Substitutions in a minibinder against a Eubacterium NUDIX domain-containing protein

Target, a NUDIX domain-containing protein from Eubacterium: MERGAQTTGDITYCVGNRRFNFRAAALMIHEDRLLVMRDRRNPYCYLPGGRVSFGETAEEALRRELLEEMGLDLKIERLAWVAETFFTDDMSREHFHEIGFYYVVDAADENLLRQGEAFEHIEDNGNQLKFSWIPLDAVPQAYLYPIFIRDCIRDIPEQVEHIVVYE

Starting design, a 68-residue minibinder: NEEKEEIVEILDETMDALIFRYILNPNDEESKNKLIWFIEKFIDYLKDDEDYEEIKEDLEEMLKRLKQ

Predicted starting complex, target first:
């Protein structure tokens, strides 16, 4: 019976204190504002999205993550960046080598905009996520991850670009 | 009670506004200190009320991260 055979496995692993991570994230811009997400327990924000799991594409992962995090099935419009990002996570102290796919996502969706300038969603696991639209002019100074977005948010490419980021 | 639930909602909304102000300007020590002060008052208001234990734990974790 295939019902109990669902395999989940985030494409992430570590060797000592070095962590490989594969994630997909959403760039949602409407009226010169970027949608950001925060876990209730954290004083920083990040783009909606999450780790890619075995058996799905990065685009499929992003759709799954947006449904989990926001309860919405949003249209993914295009891939903007494939990023290799190197950073040290302050909490775990792990040295991350992250492959990130950054997609432009339809930010004019009526169900999304109906929720207003700030809203929240409780995931099935009980995790409470807080969302807010922040002005693009504020992004360079914001406590926002990934850091490269702070410098690049006004230069989202029309055709996908591969970038390498040391944060 | 119903009045406390309403006040907790207001405090949570106020905290969210202070958090986003801090996020938009994290190098501003005044913004950071005001957020810390507010969280401490919010925790004090919750005291030992079991109905708000999860919120209190989240606030304590946030405070810990801000003070590091």
């Amino acid at each position: 019976m295939e019902r109990g055979a669902q395999t989940t496995g985030d494409i992430t692993y570590c060797v000592g204190n070095r962590r490989f991570n594969f994630r997909a994230a959403a760039l949602m811009i409407h009226e010169d504002r970027l949608l950001v997400m925060r876990d209730r327990r954290n004083p920083y924000c990040y783009l909606p999205g999450g780790r890619v799991s075995f058996g799905e594409t990065a685009e499929e992962a992003l759709r799954r993550e947006l449904l989990e995090e926001m309860g919405l099935d949003l249209k993914i419009e295009r891939l903007a960046w494939v990023a290799e990002t190197f950073f040290t996570d302050d909490m775990s102290r792990e040295h991350f080598h992250e492959i990130g796919f950054y997609y432009v996502v339809d930010a004019a969706d009526e169900n999304l905009l109906r929720q207003g300038e700030a809203f929240e969603h409780i995931e099935d696991n009980g995790n409470q996520l807080k969302f807010s639209w922040i002005p693009l002019d504020a992004v360079p100074q914001a406590y926002l991850y990934p850091i490269f977005i702070r410098d690049c948010i006004r230069d989202i490419p029309e055709q996908v670009e591969h970038i390498v980021v040391y944060e | 009670n119903e009045e406390k639930e309403e006040i907790v909602e207001i405090l949570d909304e106020t905290m969210d506004a202070l958090i986003f102000r801090y996020i938009l300007n994290p190098n501003d020590e005044e913004s950071k200190n005001k957020l810390i002060w507010f969280i401490e008052k919010f925790i004090d208001y919750l005291k030992d009320d079991e109905d708000y234990e999860e919120i209190k734990e989240d606030l304590e974790e946030m405070l810990k991260r801000l003070k590091q």

The site includes the target's loop from Arg40 to Cys45, the loop residue Tyr143, and the strand residues Arg38, Lys130, Ser132 and Ile134. Helix 1 of the binder brings aspartates to the basic residues and hydrophobic side chains to the neighbouring surface, while helix 3 lies along target Arg40 to Pro43. None of these binders has been made or assayed, and all structures and outcomes are computed.

Each trial alters the best binder so far, called the parent, and is compared with it.

Trial 1. With lysine in place of Tyr22, predicted affinity is much lower. The tyrosine rests against target Pro43 and Tyr143, whereas lysine finds no lasting partner, probably because a flexible, charged chain is a poor substitute for a flat ring. Binder Glu61 gains a contact with target Arg41, but the starting design remains the parent.

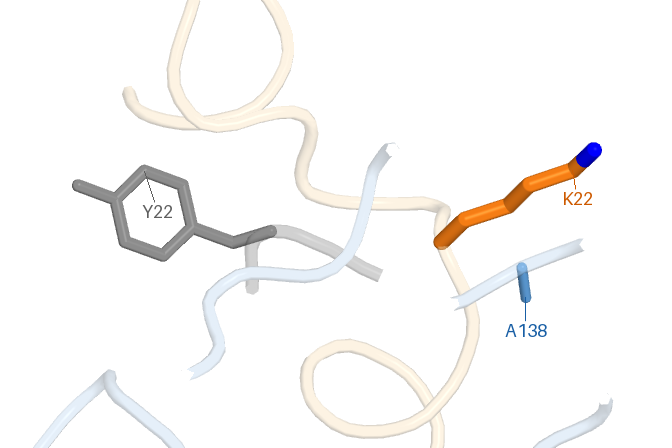
Lysine in place of Tyr22, with target Ala138 and the old binder laid onto the new pose; in close-ups the old side chain is gray, the new one orange and target residues blue. Each close-up shows one of several predicted models, with close polar atoms joined by dashes; the text goes by what most predictions agree on, which may be fewer bonds.

Trial 2. Serine in place of Asp16 and glutamate in place of Pro26 give a predicted loss. Serine keeps a hydrogen bond to target Lys130 but gives up the aspartate's salt bridges to Arg38 and Lys130. Glutamate stays against target Tyr143, adding a salt bridge to Arg150 and a backbone hydrogen bond with Gln141. The lost charge pairing may outweigh these additions, although neither substitution is tested alone. Both are dropped.

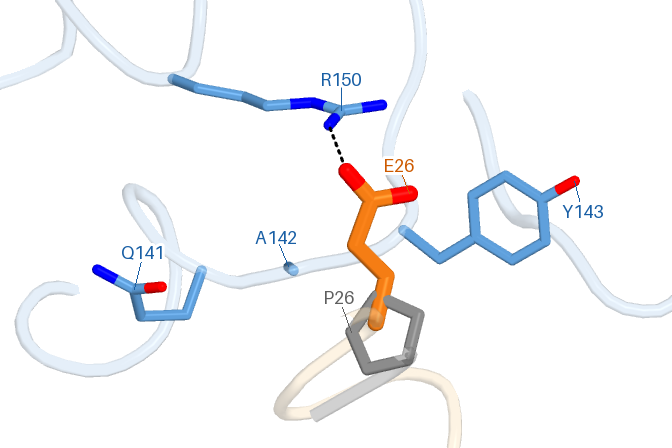
Glutamate in place of Pro26, with target Gln141, Ala142, Tyr143 and Arg150.

Trial 3. Glutamine in place of Met62 makes a poorer predicted binder. Methionine lies across target Arg41, Asn42 and Pro43. Glutamine hydrogen-bonds to the backbone of target Arg40 but packs only against Arg41, which suggests that nonpolar coverage of this loop is worth more than the new bond. Methionine stays.

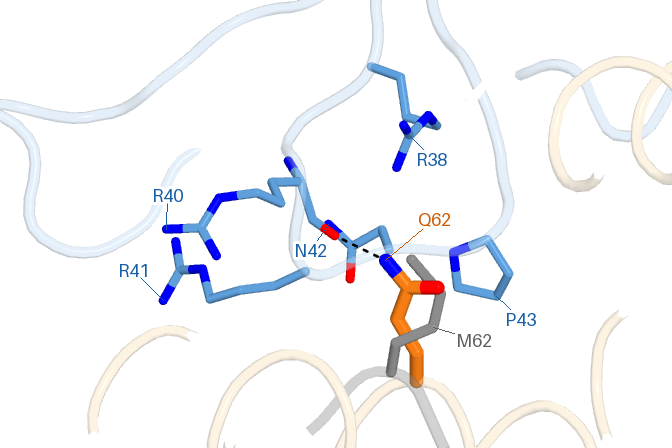
Glutamine in place of Met62, with target Arg38 and Arg40 to Pro43.

Trial 4. Tryptophan in place of Pro26 leaves predicted affinity about the same. Both residues lean on target Tyr143, and tryptophan adds a backbone hydrogen bond with target Gln141. The much larger ring finds no further packing partner, so bulk seems to offer little in this binder loop. The parent is kept.

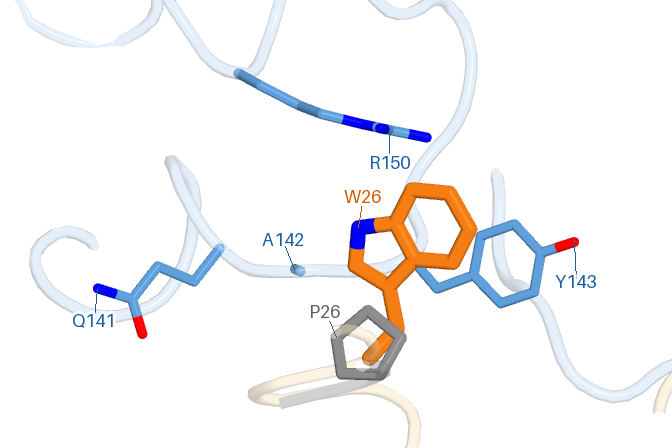
Tryptophan in place of Pro26, with target Gln141, Ala142, Tyr143 and Arg150.

Trial 5. With phenylalanine in place of Leu24 and glutamate in place of Leu66, the modelled interface deteriorates sharply. In the parent, Leu24 meets target Ile134 and Leu66 meets target Pro43. The variant cannot be placed reliably, so its contacts are unknown. A charge beside the nonpolar proline ring could be costly, as could the bulkier phenylalanine, and neither is carried forward.

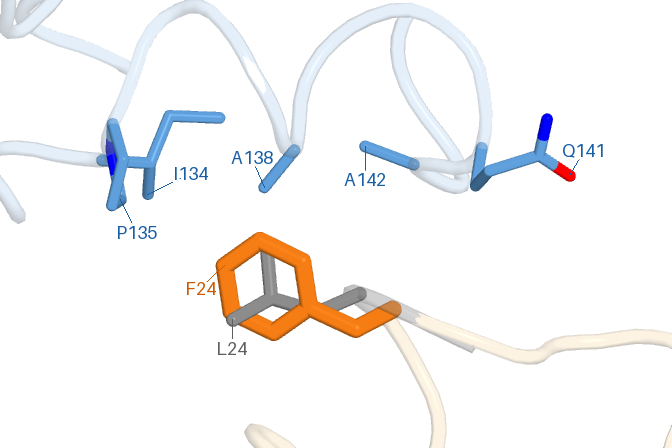
Phenylalanine in place of Leu24, with target Ile134, Pro135 and Ala138.

Trial 6. Glutamate in place of Ile19 and threonine in place of Ile23 are expected to reduce affinity greatly. The parent's Ile19 lies against target Arg38, and its Ile23 fits against target Pro43, Tyr44 and Cys45. The variant's binding position is too uncertain to interpret. Glutamate could in principle pair with arginine, but the result suggests that this part of helix 1 needs its hydrophobic surface. Both isoleucines stay.

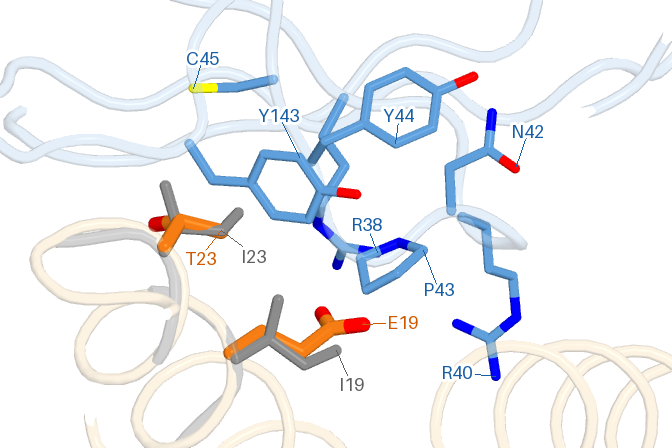
Threonine in place of Ile23 and glutamate in place of Ile19, laid onto the earlier design's pose, with target Arg38, Pro43, Tyr44, Cys45 and Tyr143.

Trial 7. Tyrosine in place of Leu24 and tryptophan in place of Arg65 lower predicted affinity. Tyrosine keeps the contact with target Ile134 and extends to Pro135. Tryptophan, like arginine, hydrogen-bonds to target Asn42 and touches Pro43, and it also reaches Tyr44. Binder Glu61 again meets target Arg41. These added contacts do not explain the loss, and the parent stands.

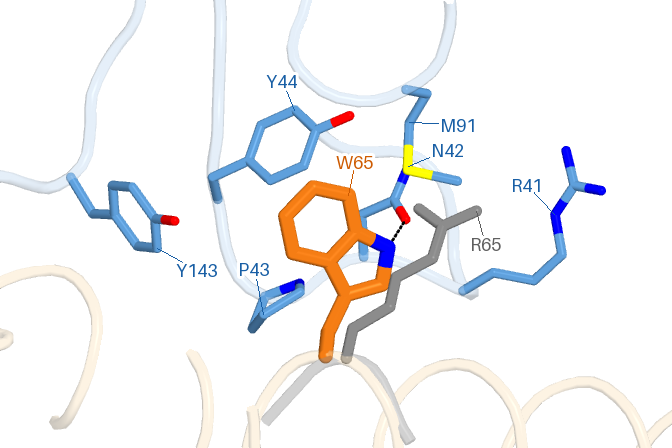
Tryptophan in place of Arg65, with target Arg41, Asn42, Pro43 and Tyr44.

Trial 8. Lysine in place of Arg65 makes a better predicted binder. It preserves the positive charge, the hydrogen bond to target Asn42 and the packing against Pro43. Binder Glu61 picks up target Arg41, but it also does so in trials 1 and 7, so the contacts give no clear cause. The slimmer lysine may simply fit the loop more easily. This variant becomes the parent.

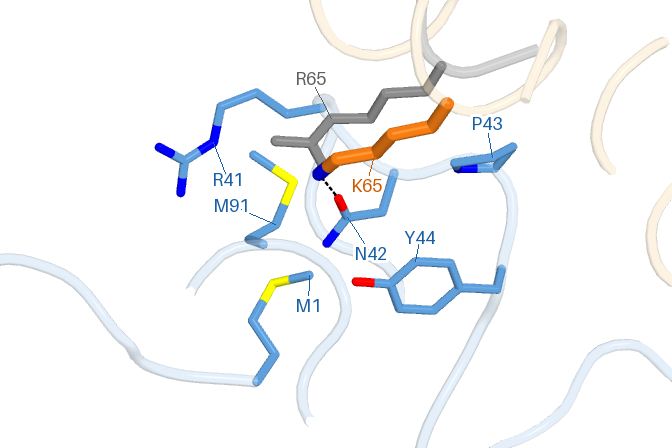
Lysine in place of Arg65, with target Arg41, Asn42, Pro43 and Met91.

Trial 9. Glycine in place of Phe20 and asparagine in place of Leu66 bring a large predicted loss. Glycine gives up the ring's packing against target Ser132 and Ile134, and asparagine only grazes target Pro43, where leucine sits closely. Binder Asp58 gains a salt bridge to target Arg41, but binder Asp12 loses its bridge to target Lys130. Lost packing is a likely cause, and glycine may also loosen helix 1. The pair is discarded.

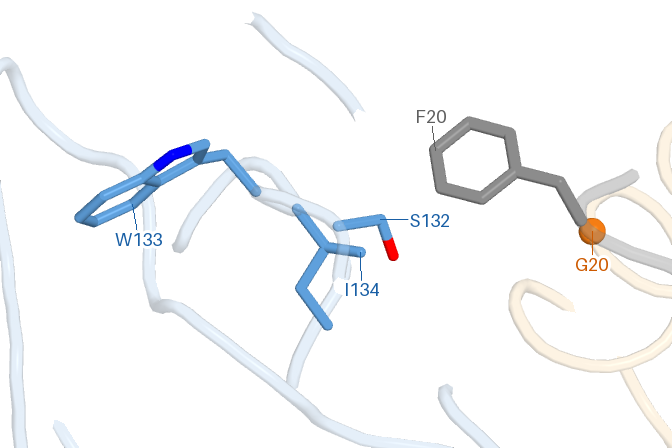
Glycine in place of Phe20, with target Ser132, Trp133 and Ile134.

Trial 10. With leucine in place of Phe20 and valine in place of Met62, the modelled interface improves. Leucine retains target Ser132 but not Ile134, and valine covers target Arg41, Asn42 and Pro43 as methionine does. Binder Ile19 now reaches target Pro43 and binder Ile23 packs against target Tyr143, although binder Asp12 nears the like charge of target Glu120. The smaller hydrophobic side chains may let the helices settle more snugly, but their shares cannot be separated. Both join Lys65 in the new parent.

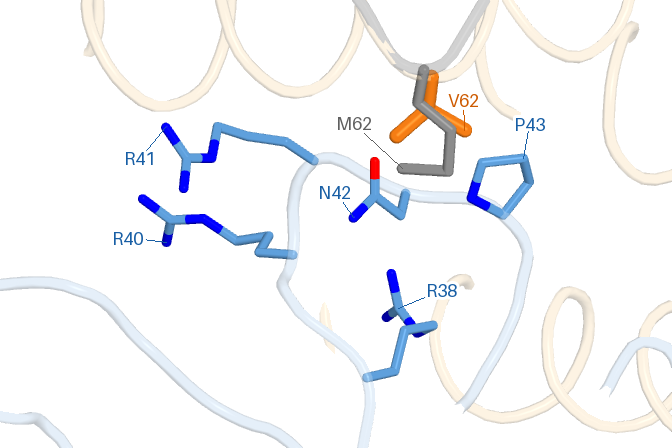
Valine in place of Met62, with target Arg38 and Arg40 to Pro43.

Trial 11. Asparagine in place of Leu20 and alanine in place of Ile23 yield a far poorer predicted binder. Asparagine leaves target Ser132 and merely brushes Arg38. Alanine keeps the backbone hydrogen bond with target Tyr143 but loses the isoleucine's packing against Pro43, Tyr44, Cys45 and Tyr143. That bond apparently cannot compensate for the missing side-chain contacts, and the parent is unchanged.

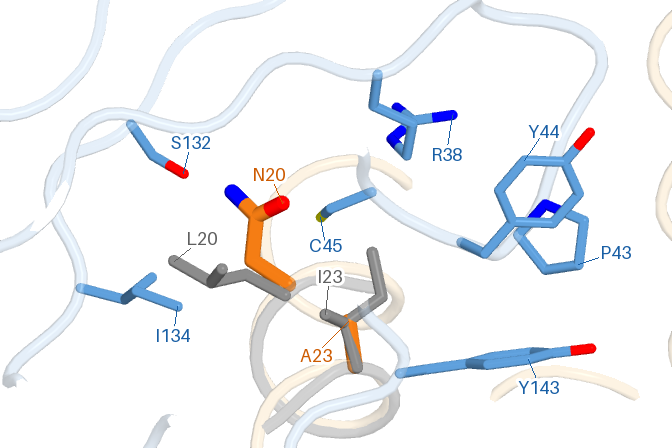
Alanine in place of Ile23 and asparagine in place of Leu20, with target Arg38, Pro43 to Cys45, Ser132 and Tyr143.

Trial 12. Asparagine in place of Gln68 has little effect on predicted affinity. The binder's terminal glutamine only skims target Asp90 and Met91, and the shorter asparagine holds no consistent contact. There seems to be little to lose here, and the parent keeps glutamine.

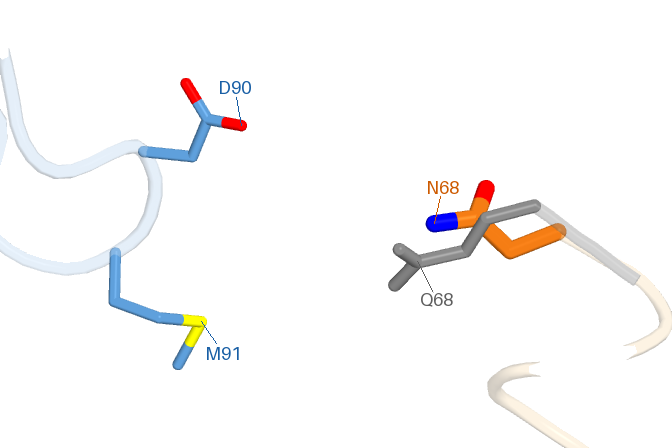
Asparagine in place of Gln68, with target Asp90 and Met91.

Trial 13. With serine in place of Asp58, predicted affinity is essentially unchanged. Serine still touches target Arg40 but loses the salt bridge to it and the contact with Arg41, while binder Ile23 slips off target Cys45. This bridge appears dispensable, perhaps because water competes for both charges. The substitution is not adopted.

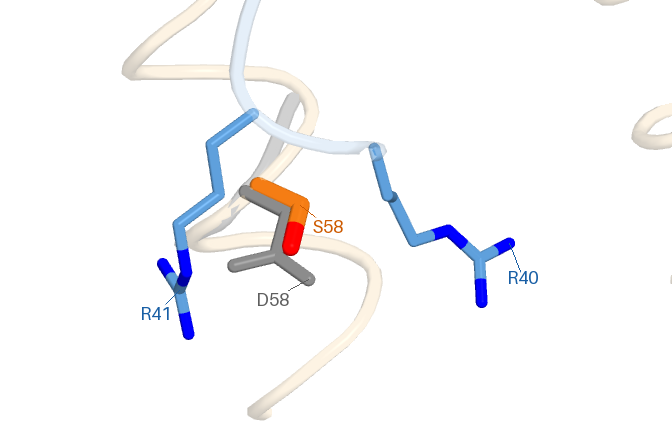
Serine in place of Asp58, with target Arg40 and Arg41.

Trial 14. Leucine in place of Ile19 and histidine in place of Tyr22 are expected to reduce affinity sharply. Leucine meets the same target residues as isoleucine, Arg38 and Pro43. Histidine makes only glancing contact with target Pro43 and Tyr143, whereas tyrosine packs against Tyr143. Together with trial 1, this points to the loss of tyrosine, though leucine may contribute. Neither is kept.

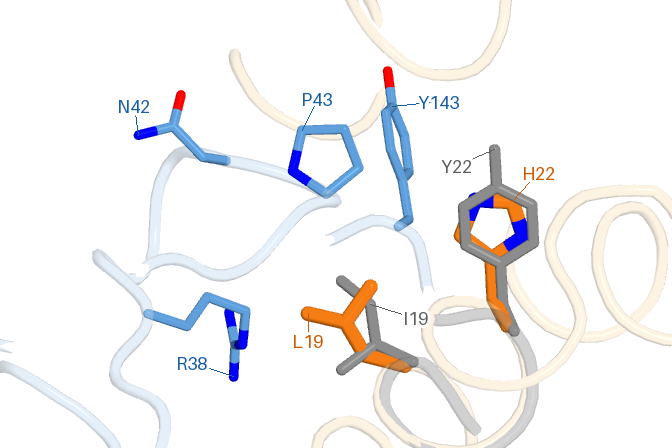
Leucine in place of Ile19 and histidine in place of Tyr22, with target Arg38, Asn42, Pro43 and Tyr143.

Trial 15. Valine in place of Leu66 gives a comparable predicted binder. Valine still rests on target Pro43, although binder Ile19 loses that residue and binder Lys65 loses its contacts with target Met91 and the Arg41 backbone. A smaller nonpolar side chain seems sufficient here, but the parent retains leucine.

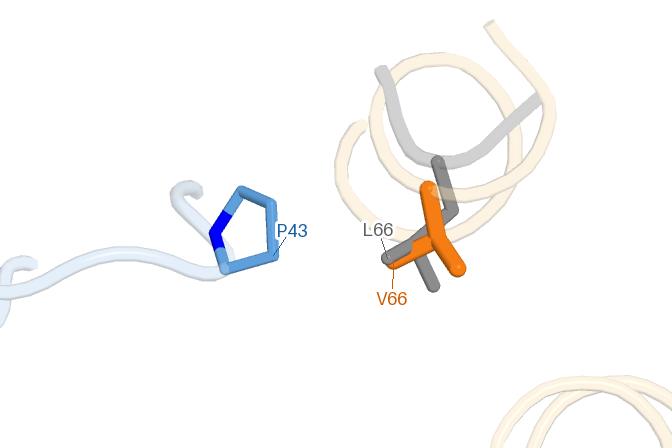
Valine in place of Leu66, with target Pro43.

Trial 16. Phenylalanine in place of Lys64 brings no clear predicted gain or loss. The ring packs against target Met91, which lysine scarcely reaches. The contact may be too peripheral to matter, and the parent stays as it is.

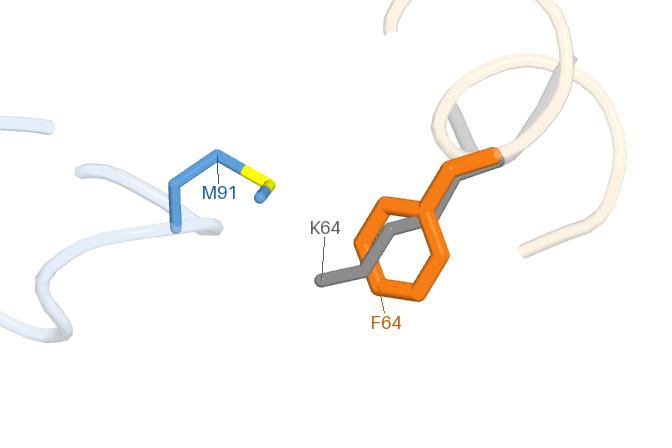
Phenylalanine in place of Lys64, with target Met91.

The best design comes from trial 10 and is a far better predicted binder than the starting design, with a confidently modelled interface. It carries leucine in place of Phe20, valine in place of Met62 and lysine in place of Arg65.

Final sequence: NEEKEEIVEILDETMDALILRYILNPNDEESKNKLIWFIEKFIDYLKDDEDYEEIKEDLEEVLKKLKQ

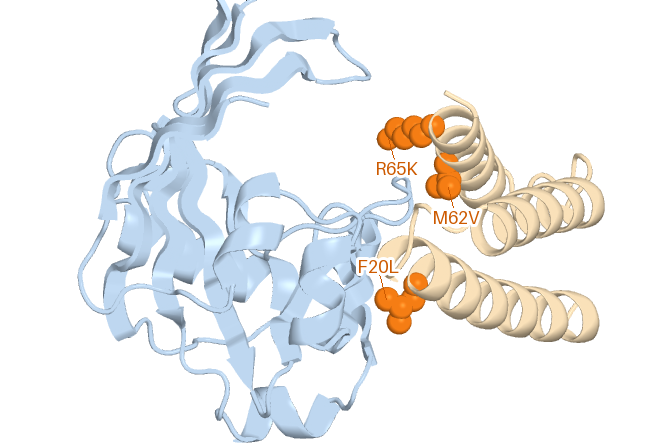
The whole final complex, with the target pale blue, the binder pale orange and the side chains that differ from the start as orange spheres.

Against this target, the predictions favor a compact hydrophobic face around target Pro43 and Tyr143. On binder helix 1, the clearest preference is for tyrosine at 22. Paired substitutions also support isoleucine at 19 and 23, leucine at 20 and 24, and aspartate at 16 facing target Arg38 and Lys130. On binder helix 3, the predictions favor a nonpolar residue such as valine at 62, lysine at 65 beside target Asn42, and leucine or valine at 66.

Binder positions 26, 58, 64 and 68 each tolerate the substitution tested there alone, without a predicted gain. The changes to avoid are those that put polar, charged or very small residues on the hydrophobic face. Larger aromatic residues bring no predicted benefit where they are tried, even when they touch more of the target.